# Designing a minibinder against TerB

The surface this binder covers on the tellurite resistance protein TerB, from Cyanobacteriota, is built mostly from helices, with a few loop residues alongside. It mixes nonpolar side chains with acidic and basic ones. All structures and binding outcomes here are predicted by computation, not measured in any assay.

Target sequence: MGLFSGLSTTRTQQKGVSFSPAEAFAAIALATVAADGYLSDDETEVMIASLNRMELFRSYSGDVMGRLFDKLCGITKRHGSDTLLKNAIASLPHHLHDTAFAVATDLVLADGEVTEEEEDLLQYLYSYLDIPEQKAKMIIDAMIIKNKG

Starting binder: MKELYELLKKLIKLIYKKTGDEDIYFSGMLQLNYYYRNGSKEEFIKFLREVIEFLKEDLGVDVSYYEKLVKELE

Predicted structure:
């Protein structure tokens, strides 16, 4: 099976898109790094490092990860990143909400510049992930501290 | 391995230039960085072969130079 063979439709698209916990988390990360239409090396590196450390992806081979990336990118092309993100948040187990927000924040900060689209995304995320504003601010401040020397 | 990373990056960009397909580019770049960070040399070369095959079979690009490079790495 080739790298690019999985970019077309699936039968689940008739009802809307549902995700496993791993797919939901990866979808939020992808929506974050693709928010301004560019895929920076720094954001990609942080995304891959973050996914690689998670128990959710521990059993994933490179081929499985490739099919995952192909699927998520295909959904984004077909339905847009708003739809990808909404379905991902709806599918994400509650115990991963704070983690997803922390990772998304780290990705936004990875190249040192925050676009208006990325700010809007973070506001959207903490609202729909049901994260209280005070906690969201604490998470953002922690990521800023981690990334600044 | 950094030279091979840069070669693959150029090939994925070439696919994007010829297809205009942003999802192939994003997925390709994500996979490139995954294999570079986490993959064995064998997995990285396998990915390079897949990219070369796509250029050859799907896009009709002359890949003879790249096929020679891959053979020398095996």

The binder has 74 residues and meets the target mainly through its second helix. Each variant is built on the best design so far, called the current lead, and compared with it. Replacements are always in the binder.

## L30I and E50R

Do L30I and E50R increase binding, decrease it or leave it unchanged?

Prediction: They decrease it, and the starting design remains the current lead.

On the binder, Leu30 of helix 2 rests against the target's Met47 and Phe69. Glu50 of helix 3 touches target Leu3 and lies near the like-charged Asp63. Arginine might seem a better neighbour for that aspartate, but the variant has no reliable bound arrangement, so neither replacement can be judged separately.

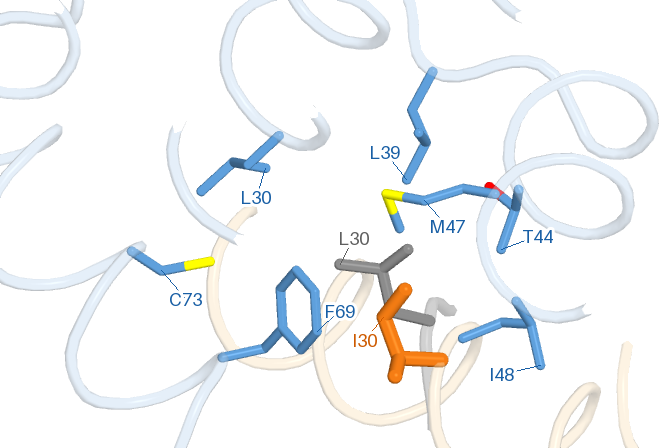
L30I near target Thr44, Met47 and Phe69, with the old side chain gray, the new one orange and target residues blue. Dashes in these pictures mark polar contacts in a single prediction; only those that persist from model to model count as bonds in the text.

## D23A and F54Y

True or false: do D23A and F54Y strengthen binding?

Prediction: True, binding improves greatly, and this variant becomes the current lead.

Binder Asp23, early in helix 2, forms a salt bridge with target Lys77. Alanine gives that up but still touches Cys73 and Lys77, and adds Leu7. In helix 3, Tyr54 lies against target Phe4 as phenylalanine does. Binder Ser27 and Leu30 also gain contacts with target Phe4 and Thr44, respectively. A small nonpolar residue may let the helix settle better, although the credit belongs to the pair.

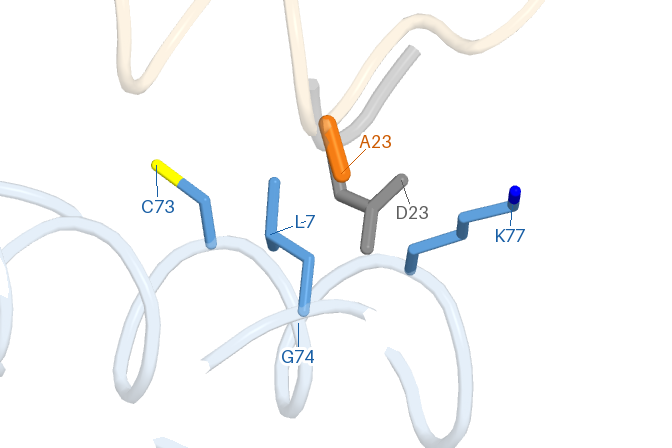
D23A beside target Leu7, Cys73, Gly74 and Lys77.

## D21I and Y34M

Do D21I and Y34M hurt binding?

Prediction: Yes, badly, so neither is kept.

The binder's loop residue Asp21 pairs with target Lys77. Its Tyr34, in helix 2, contacts target Ile48, Gly62 and Met65 and hydrogen-bonds to the Tyr60 backbone. The replacements remove both the charge and the hydroxyl, and no dependable complex emerges to show which matters more.

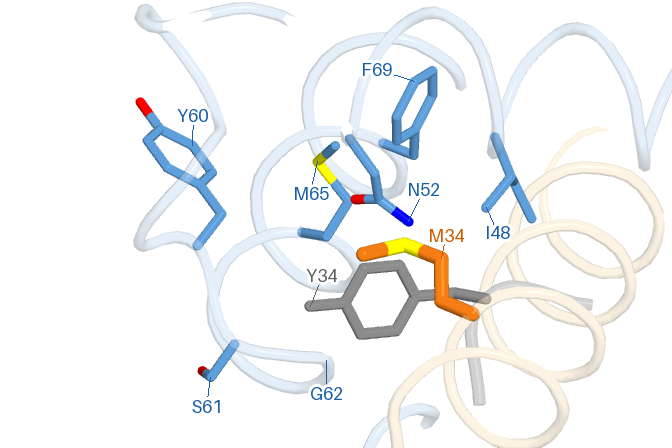
Y34M among target Ile48, Tyr60, Gly62 and Met65.

## R37Q

True or false: would the R37Q variant outperform the current lead?

Prediction: True, it would, and R37Q is carried forward.

Binder Arg37, late in helix 2, makes a salt bridge with target Glu45 and touches Ala49. Glutamine keeps the Ala49 contact, adds Ile48 and hydrogen-bonds to the backbone of Glu45 and Ala49. The shorter, neutral side chain seems to fit closely enough to outweigh the lost charge pair.

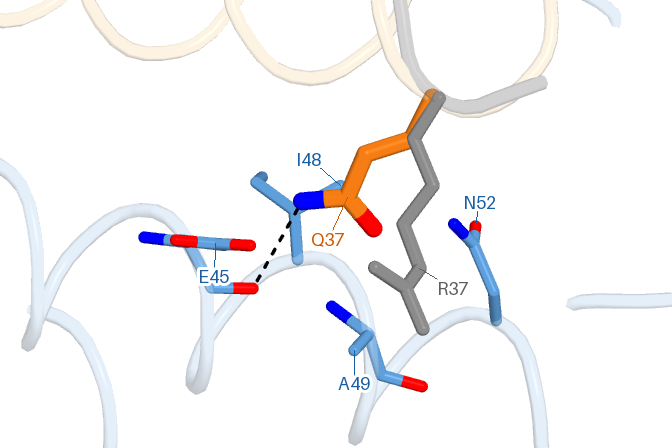
R37Q beside target Glu45, Ile48, Ala49 and Asn52.

## M29T and L30V

Is the variant with M29T and L30V affinity-enhancing, affinity-reducing or neutral?

Prediction: Strongly affinity-reducing, and the current lead stands.

Binder Met29 only grazes the target, whereas threonine there contacts Thr44. Binder Val30 keeps target Phe69 but trades Met47 for Ile48 and Met65. The binder shifts, bringing its Phe26 against target Met47 and Phe69 while its Ala23 loses all three partners. Both new side chains branch close to the backbone, which helices tend to disfavor, and this may contribute.

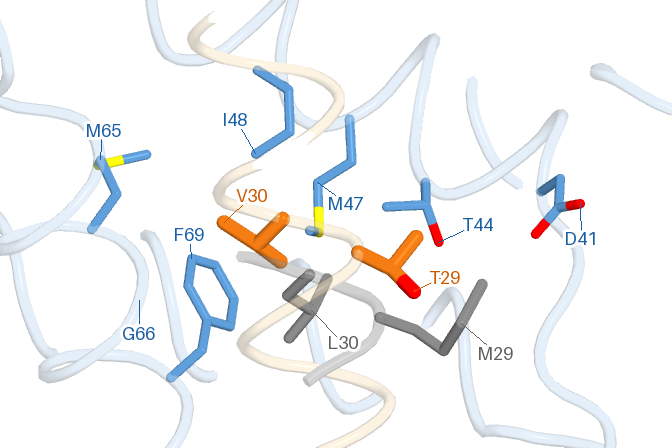
M29T and L30V near target Thr44, Met47, Ile48, Met65 and Phe69.

## L30A and E50D

With L30A and E50D, does binding rise, fall or stay the same?

Prediction: It falls, and both replacements are dropped.

Binder Ala30 touches target Met65 and Phe69 but not Met47, and the shortened Asp50 hardly reaches target Leu3. The binder moves, gaining contacts through helix 1 but losing the salt bridges from its Lys9 and Asp21 to target Asp41 and Lys77. Trimming both side chains may leave too little to hold it in register.

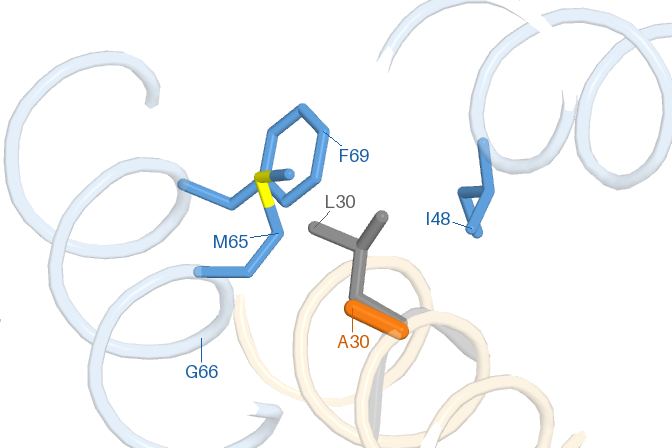
L30A near target Ile48, Met65 and Phe69, with the earlier binder overlaid on the variant's pose.

## D21Y and L30Y

True or false: do D21Y and L30Y tighten binding?

Prediction: False; binding gets much weaker, and the current lead stays.

Binder Tyr21 finds no lasting partner to replace the Lys77 salt bridge. Binder Tyr30 leaves target Met47 and reaches Ile48, Leu51, Asn52, Met65 and Phe69, hydrogen-bonding to Asn52. Yet the binder is displaced, and its Ala23 and Ser27 lose their hold on target Leu7 and Phe4. Extra contacts at one position apparently cannot cover the losses elsewhere.

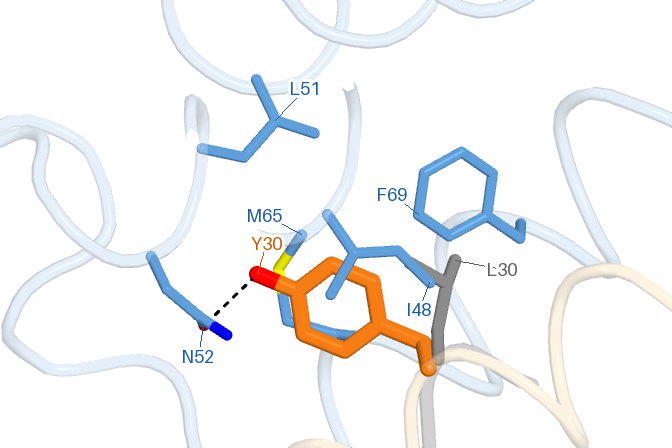
L30Y among target Ile48, Leu51, Asn52, Met65 and Phe69, with the earlier binder overlaid on the variant's pose.

## A23D and Q37F

Is binding harmed by A23D and Q37F?

Prediction: Yes, severely, so Ala23 and Gln37 remain.

Restoring aspartate at binder position 23 loses target Leu7 without recovering the Lys77 salt bridge. Binder Phe37 touches only target Glu45, and its ring cannot make glutamine's hydrogen bonds. Binder Ser27 and Val51 also lose target Phe4 and Leu3. Either replacement could be responsible.

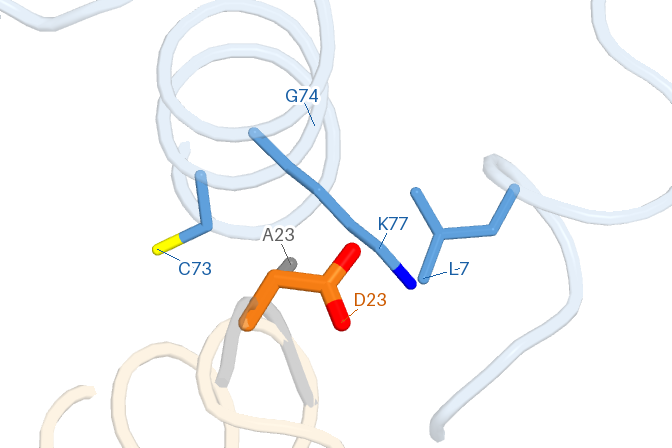
A23D beside target Leu7, Cys73 and Lys77.

## Y34M

True or false: would a variant with Y34M alone beat the current lead?

Prediction: False, it would fall far short and is set aside.

With binder Asp21 intact, there is still no credible docking, so Y34M is enough to do the damage. Flexible methionine may be a poor substitute for a side chain that sits firmly against target Ile48 and Met65.

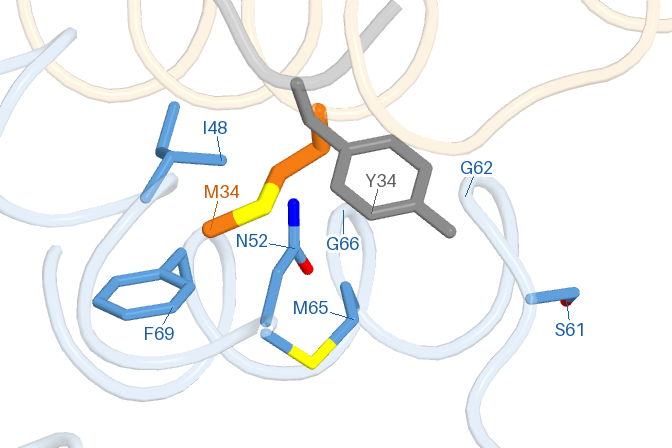
Y34M near target Ile48, Gly62, Met65 and Phe69.

## Q31R and Q37G

Do Q31R and Q37G enhance affinity, reduce it or have no effect?

Prediction: They reduce it sharply, and neither is adopted.

Binder Gln31, midway along helix 2, touches target Gly66 and hydrogen-bonds to Asp70. Arginine looks attractive there, forming a salt bridge with Asp70, bonding to the Gly66 backbone and reaching Leu3. Binder Gly37, however, gives up all of glutamine's contacts and may loosen the helix. That is a plausible cause, but arginine is not tested alone.

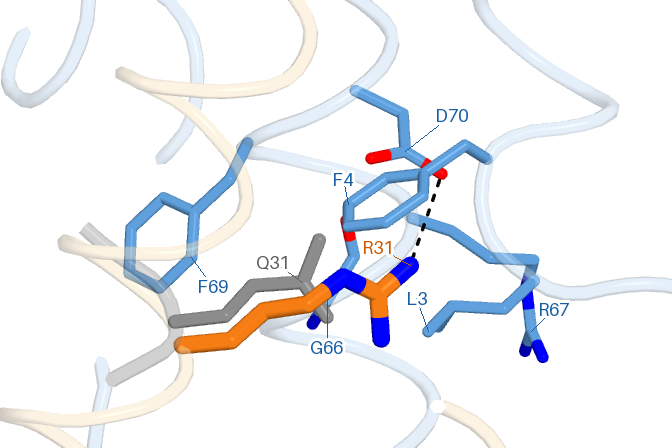
Q31R beside target Leu3, Gly66 and Asp70.

## F26D and Q37E

Is binding increased, decreased or unchanged by F26D and Q37E?

Prediction: Greatly decreased, leaving the current lead in place.

Binder Phe26, in helix 2, lies against target Leu39 and Cys73, while Gln37 bonds to the target's backbone. With both made acidic, the binder finds no convincing position. Glutamate cannot donate glutamine's hydrogen bonds and may be repelled by target Glu45, though the pair leaves the cause open.

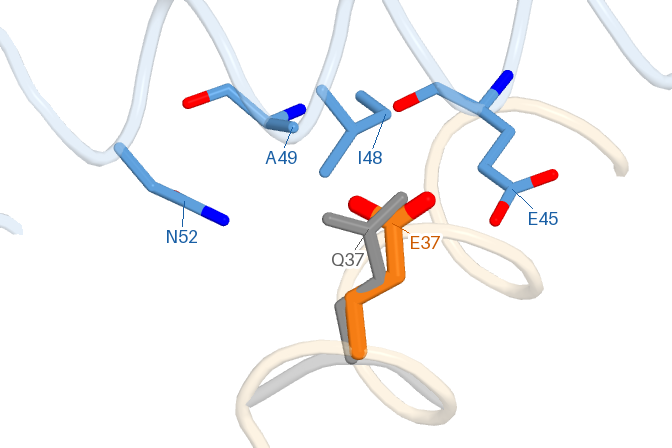
Q37E near target Glu45, Ile48 and Ala49, with the variant overlaid on the earlier design's pose.

## Q37I

True or false: does Q37I strengthen binding?

Prediction: False; binding is essentially unchanged, and Gln37 stays.

Binder Ile37 loses the backbone hydrogen bonds but nestles against target Glu45 and Ile48. Those bonds are therefore probably dispensable if nonpolar contact replaces them. Both isoleucine and glutamine are uncharged and reach Ile48, which may be what matters.

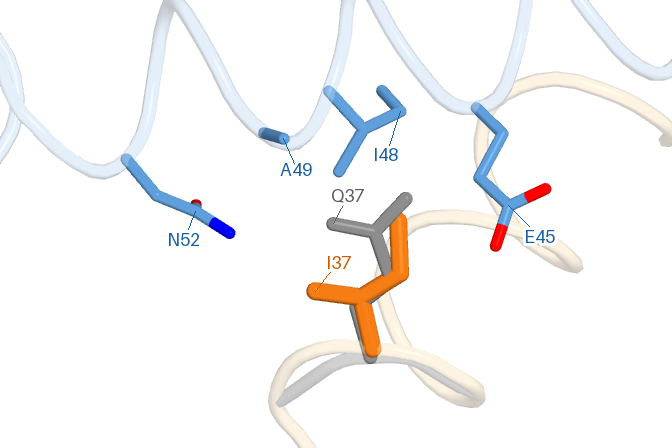
Q37I beside target Glu45, Ile48, Ala49 and Asn52.

## Y5K and L59V

Do Y5K and L59V hurt binding?

Prediction: No, they help, and both join the current lead.

Binder positions 5, in helix 1, and 59, in helix 3, have no persistent target contact before or after. The contacts do not explain this gain.

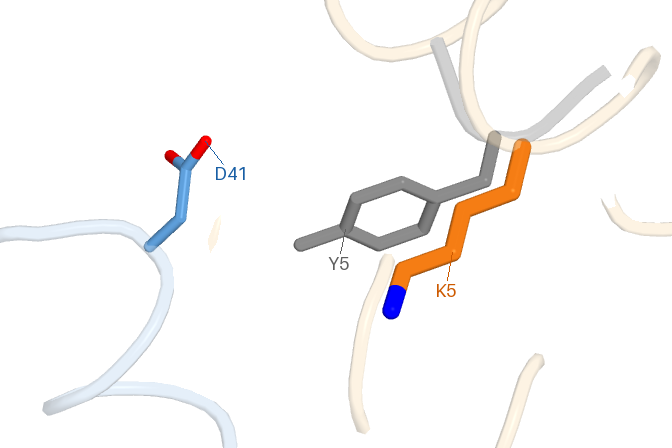
Y5K shown with target Asp41.

## F26D and Y34L

True or false: would the variant with F26D and Y34L outperform the current lead?

Prediction: False, the two would roughly tie, so the current lead is retained.

Binder Asp26 keeps target Leu39 but loses Cys73. Binder Leu34 gives up target Gly62 and the Tyr60 hydrogen bond, holds Ile48 and Met65, and adds Phe69. The binder's Leu30 gains target Leu39 and Ile48, and its Asn33 bonds to Asp41.

Neither aromatic ring appears indispensable in this combination, and leucine may fill position 34 better than methionine. Tolerance of Asp26 here also points toward Q37E in the earlier pairing.

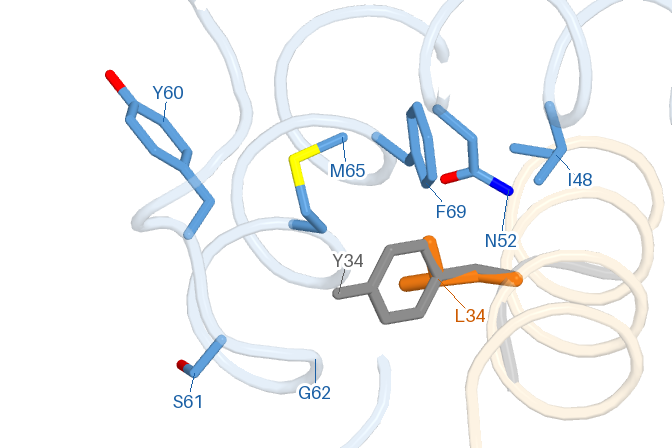
Y34L among target Ile48, Gly62, Met65 and Phe69.

## L8A and F26E

Is the variant with L8A and F26E affinity-enhancing, affinity-reducing or neutral?

Prediction: Affinity-enhancing, and it becomes the current lead.

Binder position 8, in helix 1, stays out of steady contact with the target. Binder Glu26 keeps target Leu39 and loses Cys73, while Glu50 gains contact with target Leu3. These small differences do not clearly explain the improvement or identify which replacement supplies it.

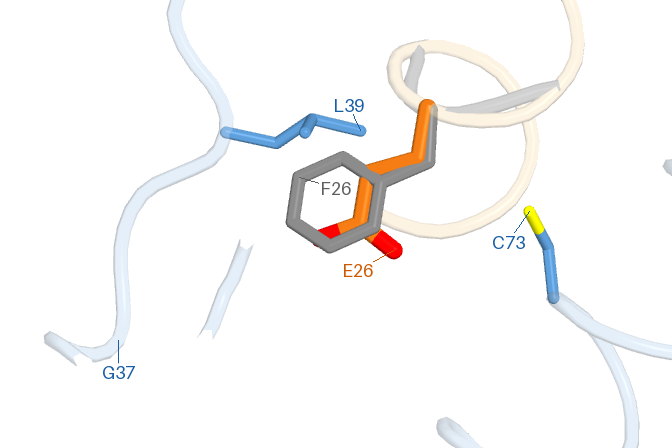
F26E beside target Gly37, Leu39 and Cys73.

## E26D

Does E26D raise binding, lower it or leave it unchanged?

Prediction: It leaves binding about the same, and Glu26 is kept.

The shorter binder Asp26 still touches target Leu39 and adds Cys73. Neither acid forms a salt bridge, and their difference in length seems to matter little.

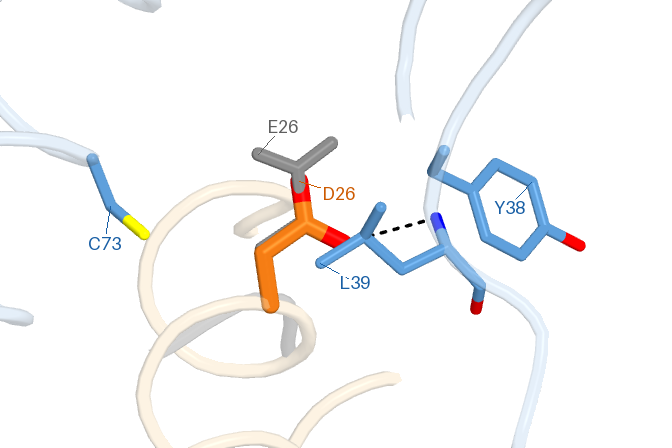
E26D beside target Tyr38, Leu39 and Cys73.

## The final design

The best design overall carries Y5K, L8A, D23A, F26E, R37Q, F54Y and L59V. It is predicted to bind far better than the start, with a confidently modelled interface.

Final binder: MKELKELAKKLIKLIYKKTGDEAIYESGMLQLNYYYQNGSKEEFIKFLREVIEYLKEDVGVDVSYYEKLVKELE

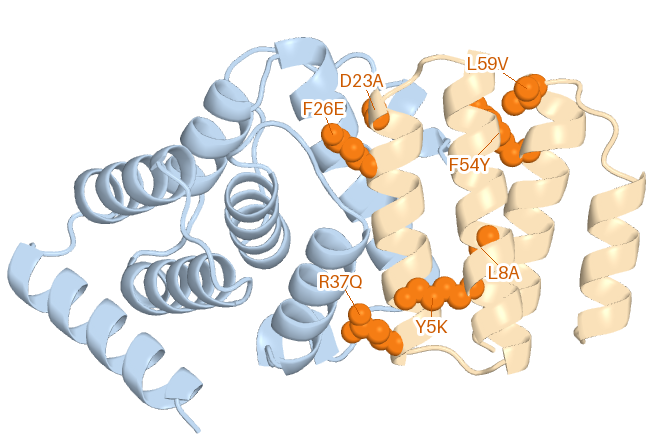
The final complex, with the target pale blue, the binder pale orange and side chains that differ from the start as orange spheres.

## What TerB wants from a binder

The predictions favor a helix with a nonpolar centre. Keep binder Leu30 against target Thr44, Met47 and Phe69: every variant replacing it fares worse, although each carries a second replacement. At binder position 34, tyrosine suits target Ile48 and Met65, and leucine is tolerated alongside F26D.

Toward the ends of that helix, the predictions favor binder Ala23 by target Leu7, adopted together with Tyr54 by target Phe4, and uncharged glutamine or isoleucine at position 37 by target Ile48. Position 26 can accept either acid.

Polar contacts surround this centre. Binder Ser27 and Gln31 bond to target Asp70, while binder Lys9 and Asp21 pair with target Asp41 and Lys77. None is tested alone, but all persist in the final model.

The clearest thing to avoid is methionine at binder position 34. Paired replacements also caution against glycine, glutamate or phenylalanine at 37, and against losing Asp21. Above all, the predictions favor keeping the whole helix seated over winning an extra contact or salt bridge at one position.